# Nanobody substitutions against a Streptomyces lectin-domain protein

The target is a bulb-type lectin domain-containing protein from Streptomyces.

Target sequence: MEPDSHRTRRAPTGTVIAGTHVFRAGQPARAGAASVSVEPDGNFVVRDGSGVVRWAANTASLADRAVFQADGNLVVVASDGTTVWQSGTAGHPGAELVLQESGRLLITSVSGSVLWSGGVLA

Starting nanobody, numbered sequentially like the target: QVQLVESGGGVVQPGRSLRLSCAASGSLSSLLGTGWYRQAPGKQRELVASIQIYDGSTNYADSVKGRFTISRDNSKNTMYLQMNSLKPEDTAVYYCYAVVSTSPSSRRAKTKAYWGQGTQVTVSS

A model of the two together, with the target as the first chain:
Amino acid sequence: MEPDSHRTRRAPTGTVIAGTHVFRAGQPARAGAASVSVEPDGNFVVRDGSGVVRWAANTASLADRAVFQADGNLVVVASDGTTVWQSGTAGHPGAELVLQESGRLLITSVSGSVLWSGGVLA
Amino acid sequence: QVQLVESGGGVVQPGRSLRLSCAASGSLSSLLGTGWYRQAPGKQRELVASIQIYDGSTNYADSVKGRFTISRDNSKNTMYLQMNSLKPEDTAVYYCYAVVSTSPSSRRAKTKAYWGQGTQVTVSS
């Protein structure tokens, strides 16, 4: 049994984040035992249920937080607000960020199209 | 245990091109990503371009899109940054970086970043 936040919902294969969401250090999002989080070493990382890194932004120790924005962009920022990585998916209001239990991270449009994926395609 | 050595910096006029190289050596078997950050005087390091190792995808700062191209030669463990249409605003020290997984199969594995010493790029008339 997995806890949900009030801004996320469970789906058959993962956890869906709809709307603006901020990932602060120590505050992972989870789908089963898989997670996505800003880690203490300054990276933004997806791990599967075994803890194996499946995707990372590889932000060179600079990440302070990650933000999924209402315009559909996922950005990782340093402490001064400088963008150090982005998904490049701005211009898609209503997009959702989906973490799958396999450790795959997706951004999907309102029509369900995959706009961006972090990690290996299923 | 990763060493990174940048080269190719210099002084050029606006509108000209430079190509930076980054030679990597050491313990590279767990490499996750690599790329370039730059730092102008009085500013923090900012993204220029990066490559994810597992799928080759690239990321660019908006200020360099269409002008800079990052590429990697896997056979030489060397990464390149082609910088076209250079502007005075591109003046900075350019740092190559690499991120590795410390124990990729461990539940407690972390990532670690390594940086080169930097190479100066100066764009001035």

All structures here are computer models, and the effects on binding are predicted from them rather than measured.

## The binder's CDR3 and the surface around target Val53

Q: Does Y54E/R107K/A109Y make the starting binder stick better to the target?

A: Yes, it is predicted to improve binding, and this variant becomes the baseline. Binder Ala109 offered only a backbone hydrogen bond to target Arg47. Tyr109 instead lies against target Val53 and Ala56 and hydrogen-bonds to Asn58, while binder Lys107 takes over the Arg47 bond. Binder Glu54 gives up the tyrosine's contacts with target Trp55 and Gly119 and only grazes Val120. Covering a nonpolar patch with a ring may outweigh that loss, but no substitution is tested alone.

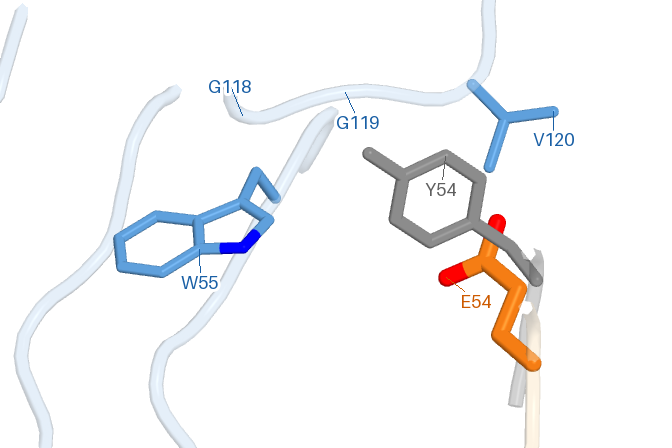
Y54E beside target Trp55, Gly119 and Val120, with the old side chain gray, the new one orange and target residues blue. The close-ups each come from a single predicted structure, whose polar contacts are dashed; the description keeps to bonds found in a majority of the models.

Q: Say whether L32Y/K107R/A113S raises binding.

A: It doesn't; the model lowers it. Binder Tyr32 trades leucine's packing on target Asn58 for a backbone hydrogen bond, and Ser113 adds a bond to target Ser61. Binder Arg107 keeps target Val52 but loses the backbone bond to Arg47. The new polar contacts apparently fail to repay the losses.

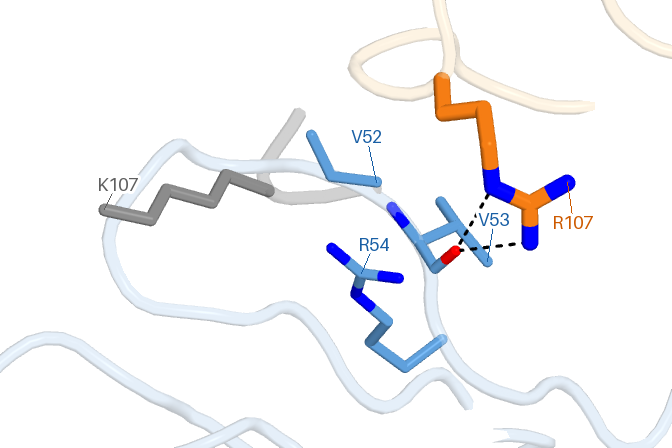
K107R near target Val52, Val53 and Arg54, with the old binder laid onto the new pose.

Q: With K107E/A113L, is binding tightened or loosened?

A: Greatly loosened, by the look of the prediction. No reliable bound arrangement emerges, so the new contacts are unknown. The variant reverses the charge of binder Lys107, which holds target Arg47 and Val52, and enlarges binder Ala113, which rests on target Ala60. Either could be responsible.

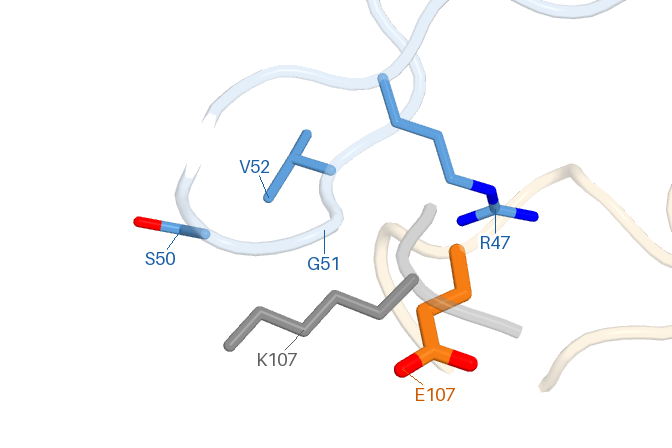
K107E beside target Arg47, Ser50, Gly51 and Val52.

Q: Does S106R/Y109F help the binder hold on?

A: Yes, computed binding improves, and both substitutions join the baseline. Binder Ser106 only brushed the target, whereas Arg106 packs against target Val53 and hydrogen-bonds to its backbone. Binder Phe109 loses the hydroxyl's bond to target Asn58 but still covers Val53 and Ala56. A firmer hold around Val53 is a plausible explanation.

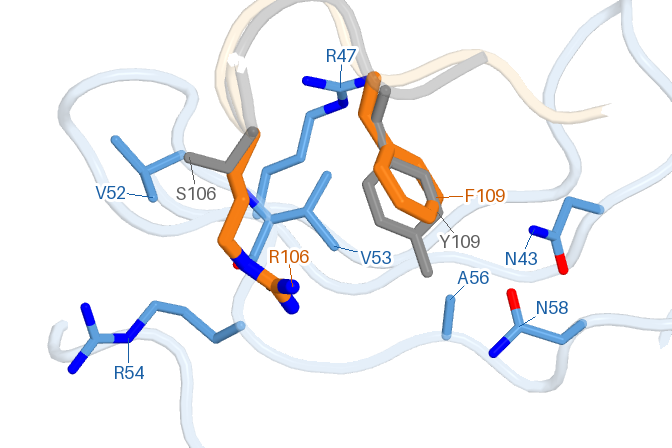
Y109F and S106R near target Val53, Arg54, Ala56 and Asn58.

Q: Say whether R106Y/F109S/T111N strengthens binding.

A: It doesn't; predicted binding falls sharply. Binder Tyr106 touches target Val52 but loses the bonds to Val53, and the small, polar Ser109 no longer covers Val53 and Ala56. Binder Asn111 gains hydrogen bonds to target Asp41, which seem a poor exchange for that grip.

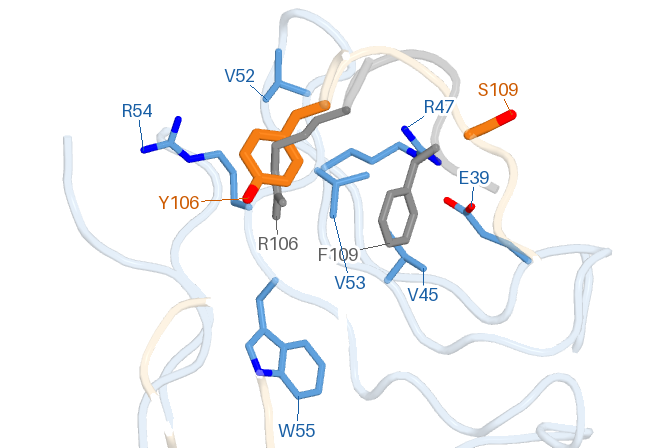
R106Y and F109S near target Arg47, Val52 and Val53.

Q: With R106P/K107R, is the hold tighter or looser?

A: Looser, the model suggests. Binder Pro106, which has no backbone NH to donate, rests on target Val52 without bonding to Val53. Binder Arg107 bonds to the backbone of target Ser50 but drops the link to Arg47. Losing these two anchors probably costs more than the new contacts supply.

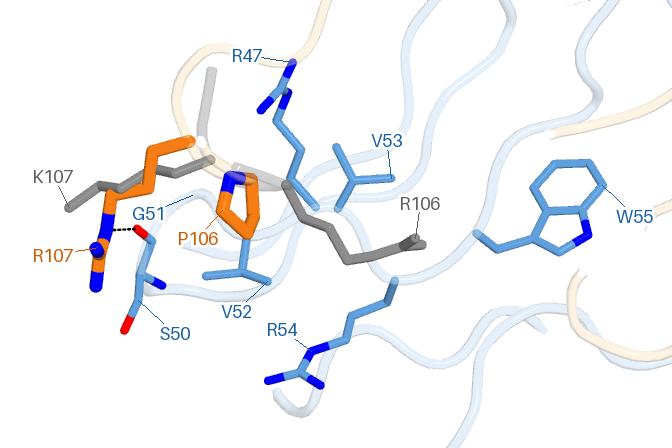
R106P and K107R near target Arg47, Ser50, Val52 and Val53.

## The binder's CDR2 and the surfaces around target Gln86 and Ala60

Q: Does N59Y/K107T make the binder stick better?

A: No, it is predicted to make binding worse. Binder Thr107 preserves the backbone bond to target Arg47. Binder Tyr59, however, shifts from target Trp85 toward Thr83 and loses asparagine's hydrogen bond to the Gln86 backbone. Binder Tyr60 and Asp62 also lose their bonds to Gln86, so the bulky ring may be disrupting a small polar network.

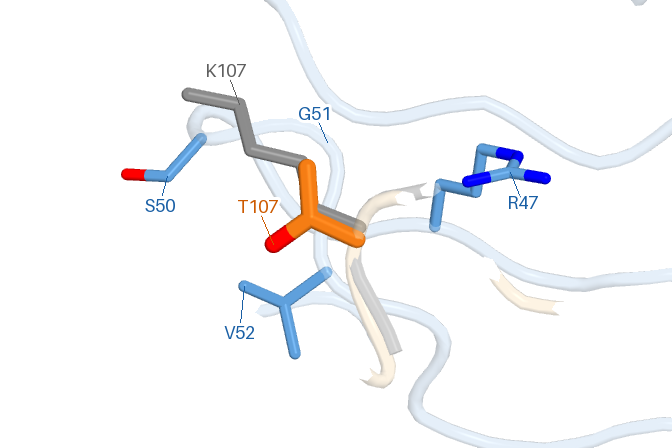
K107T beside target Arg47, Ser50 and Gly51.

Q: Say whether Q52Y/Y97F/R106G raises binding.

A: It doesn't; the prediction is far worse, with no dependable docking. In the baseline, binder Gln52 hydrogen-bonds to target Asn58 and the backbone of Ala56 and Ala57, Tyr97 rests on target Ala60, and Arg106 holds target Val53. Losing glutamine's amide and loosening CDR3 with glycine could both hurt.

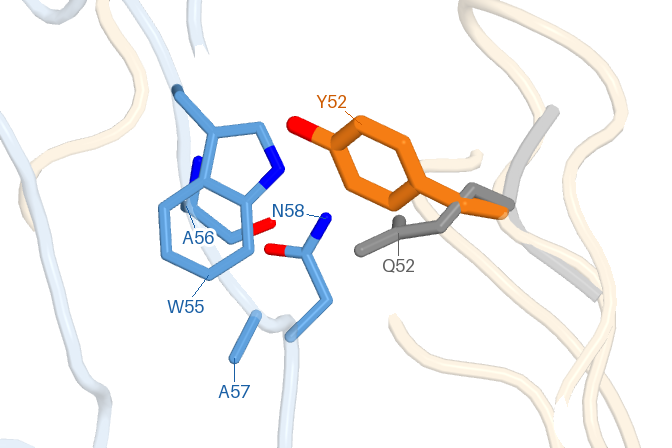
Q52Y near target Ala56, Ala57 and Asn58, with the variant laid onto the earlier design's pose.

Q: Does L32D/F109L tighten or loosen binding?

A: It loosens it considerably in the model. Binder Asp32 scarcely reaches target Asn58, against which leucine packed. Binder Leu109 keeps target Val53 but no longer spans to Ala56. Both changes reduce nonpolar contact, the likely cost.

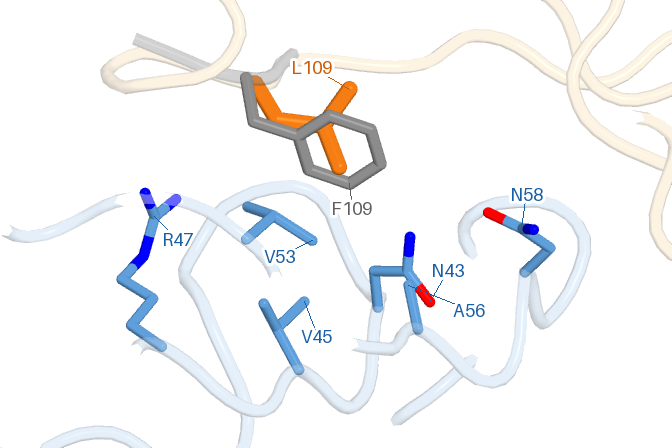
F109L near target Val53, Ala56 and Asn58.

Q: Would Y97E/K110D give a stickier binder?

A: No, predicted binding is much worse, and the model cannot place the binder with confidence. Binder Tyr97 covered target Ala60, and binder Lys110 lay just within reach of target Asp41. An acid against a methyl group and another near an aspartate could each be unfavorable.

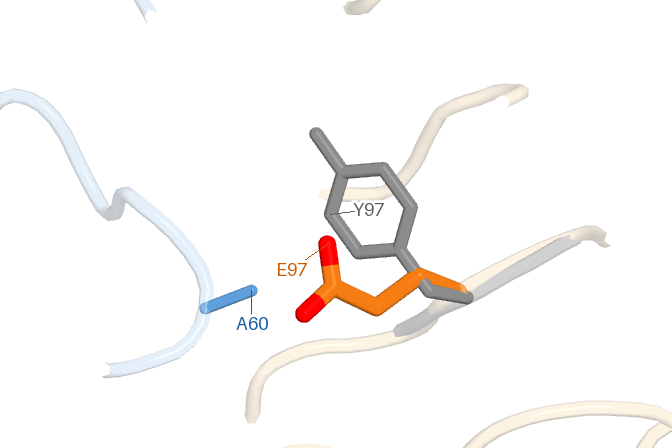
Y97E beside target Ala60, with the variant laid onto the earlier design's pose.

## Binder loops around target Asn58

Q: Say whether G33L raises binding.

A: It does in the prediction, and Leu33 enters the baseline. Binder Gly33 made no steady contact, while leucine packs against target Asn58 alongside binder Leu32. Elsewhere, binder Gln44 gains a bond to the backbone of target Asp80, and binder Arg106 loses its packing on target Val53. This lone substitution earns the credit, probably by filling empty space beside Asn58.

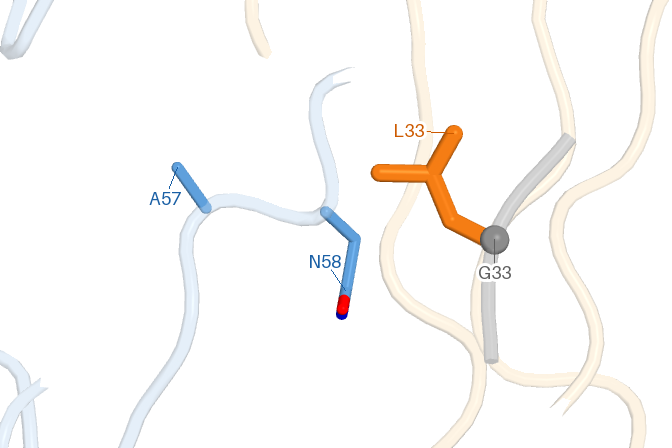
G33L beside target Ala57 and Asn58.

Q: With F109Y, is binding tightened or loosened?

A: Seemingly neither, as modelled, so Phe109 stays. Binder Tyr109 covers the same target Val53 and Ala56 and adds a hydrogen bond to Asn58, while binder Gln44 loses its bond to target Asp80. The ring appears to matter more than the hydroxyl, which hints that S106R drove the earlier S106R/Y109F gain.

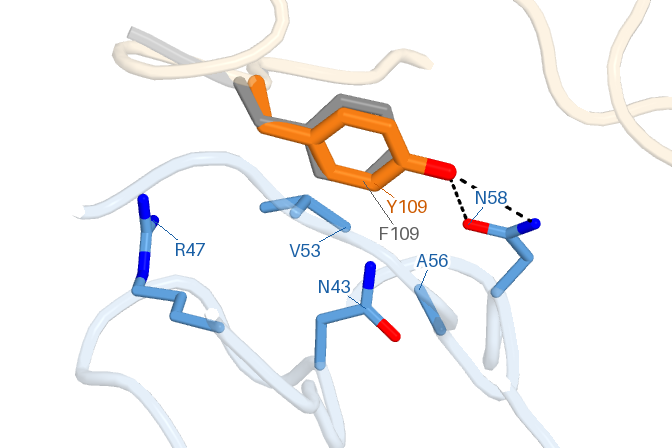
F109Y near target Val53, Ala56 and Asn58.

Q: Does D55W/T111Y make the binder stick better?

A: No, computed binding is far worse. Binder Trp55 newly packs on target Trp55 and Ala56 and bonds to the Arg54 backbone. Binder Tyr111 engages target Asp41 and Asn43, where threonine made little contact. These added contacts do not explain the decline.

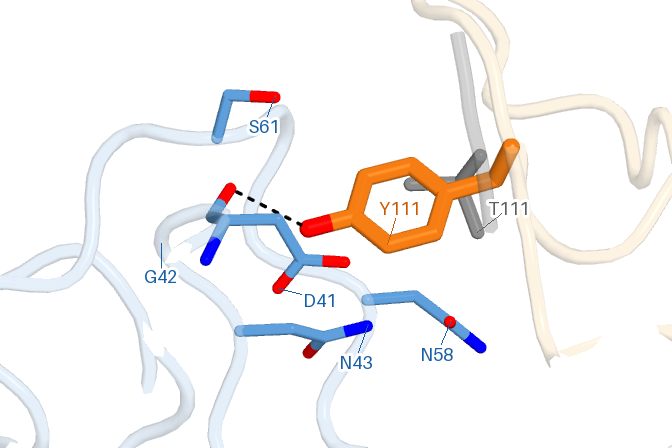
T111Y near target Asp41, Asn43 and Asn58.

Q: Say whether L33T/Q52F/K107D increases binding.

A: It doesn't; it is expected to lower it steeply. Binder Thr33 still touches target Asn58 and adds a hydrogen bond. Binder Phe52 lies against target Trp55, Ala56 and Ala57 but cannot make glutamine's bonds to Ala56 and Asn58. Binder Asp107 loses its hold on target Arg47 and Val52, despite a charge that should attract arginine. The lost bonds are plausible causes.

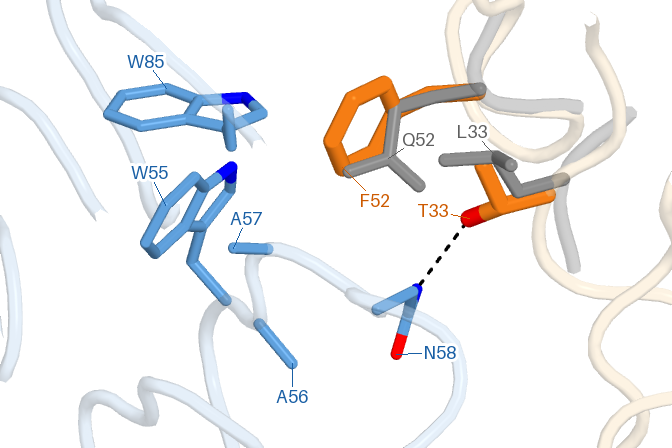
Q52F and L33T near target Trp55, Ala56, Ala57 and Asn58.

Q: With Q52L/D55H/F109Y, is the grip tighter or looser?

A: Much looser, by the look of the model, and the binder docks differently. Binder Leu52 moves to target Thr59 and Ala60, Tyr109 moves to target Ser61, and binder His55 makes no steady contact. Since F109Y alone is neutral, suspicion falls on the other two, especially the loss of Gln52's hydrogen bonds.

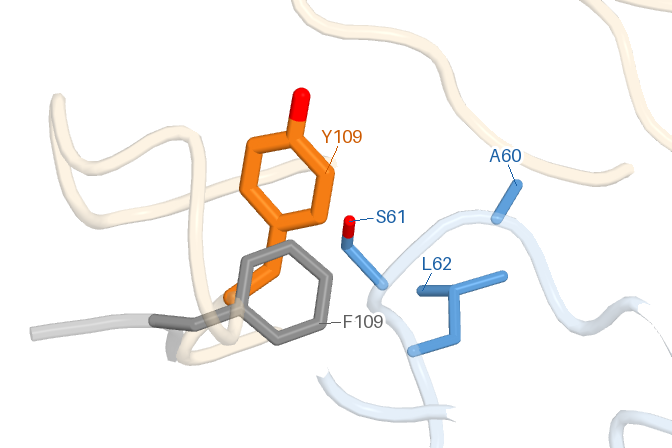
F109Y near target Ala60, Ser61 and Leu62, with the old binder laid onto the new pose.

Q: Does L32P/E54A/K107E improve the binder's hold?

A: No, the prediction is far worse and yields no trustworthy complex. Binder Glu54 hardly touched the target, so the likelier culprits are proline replacing Leu32 against target Asn58 and glutamate replacing Lys107 beside target Arg47 and Val52.

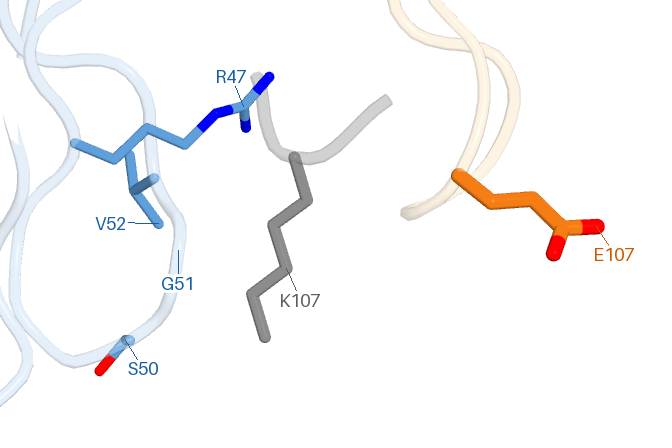
K107E near target Arg47 and Val52, with the variant laid onto the earlier design's pose.

Q: Say whether N59Y/F109Y/T111I raises binding.

A: It doesn't; modelled binding drops heavily, with no convincing placement on the target. F109Y is tolerated alone, and binder Thr111 made only glancing contacts. Replacing binder Asn59 may again disturb the bonds to target Gln86, though Ile111 cannot be cleared.

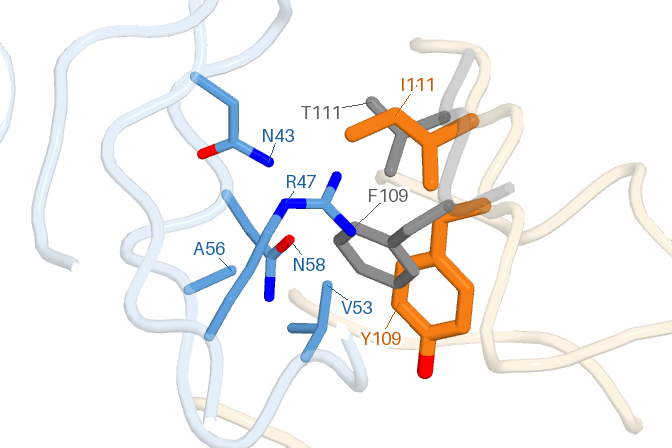
F109Y and T111I near target Asn43, Val53 and Asn58, with the variant laid onto the earlier design's pose.

## The interface as a whole

The best design carries G33L/Y54E/S106R/R107K/A109F. It is predicted to bind far better than the start, with a confidently modelled interface.

Its sequence: QVQLVESGGGVVQPGRSLRLSCAASGSLSSLLLTGWYRQAPGKQRELVASIQIEDGSTNYADSVKGRFTISRDNSKNTMYLQMNSLKPEDTAVYYCYAVVSTSPSRKRFKTKAYWGQGTQVTVSS

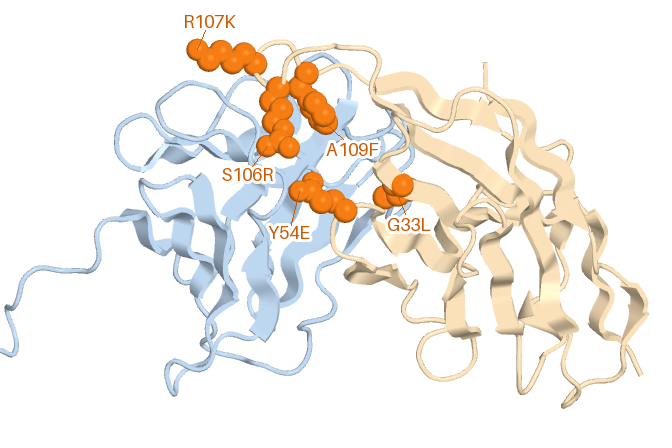
The final complex, with the target pale blue, the binder pale orange and side chains that differ from the start as orange spheres.

The predictions favor nonpolar cover over the target's Val53 to Asn58 stretch: an aromatic ring, Phe or Tyr, at binder position 109 on Val53 and Ala56, and leucines at binder 32 and 33 against Asn58. Binder Tyr97, Val99 and Ala113 cover target Ala60, while framework Tyr37, Arg45 and Leu47 cover target Leu62 and Val84.

They also favor keeping particular hydrogen bonds. Binder Gln52 uses its amide on target Ala56 and Asn58, and binder Asn59, Tyr60 and Asp62 hold target Gln86. Binder Arg106 and Lys107 bond through their backbones to target Val53 and Arg47, although Arg106 sits near the like charge of target Arg54.

Designs fare worse in the predictions with acids at binder 32, 97, 107 or 110, nonpolar or aromatic replacements for Gln52, tyrosine at 59, smaller side chains at 109, or Tyr, Pro or Gly at 106. These all come with other substitutions, so each warning is an inference. Extra contacts alone do not ensure a better prediction, and the clearest single gain comes from filling an unused spot beside target Asn58.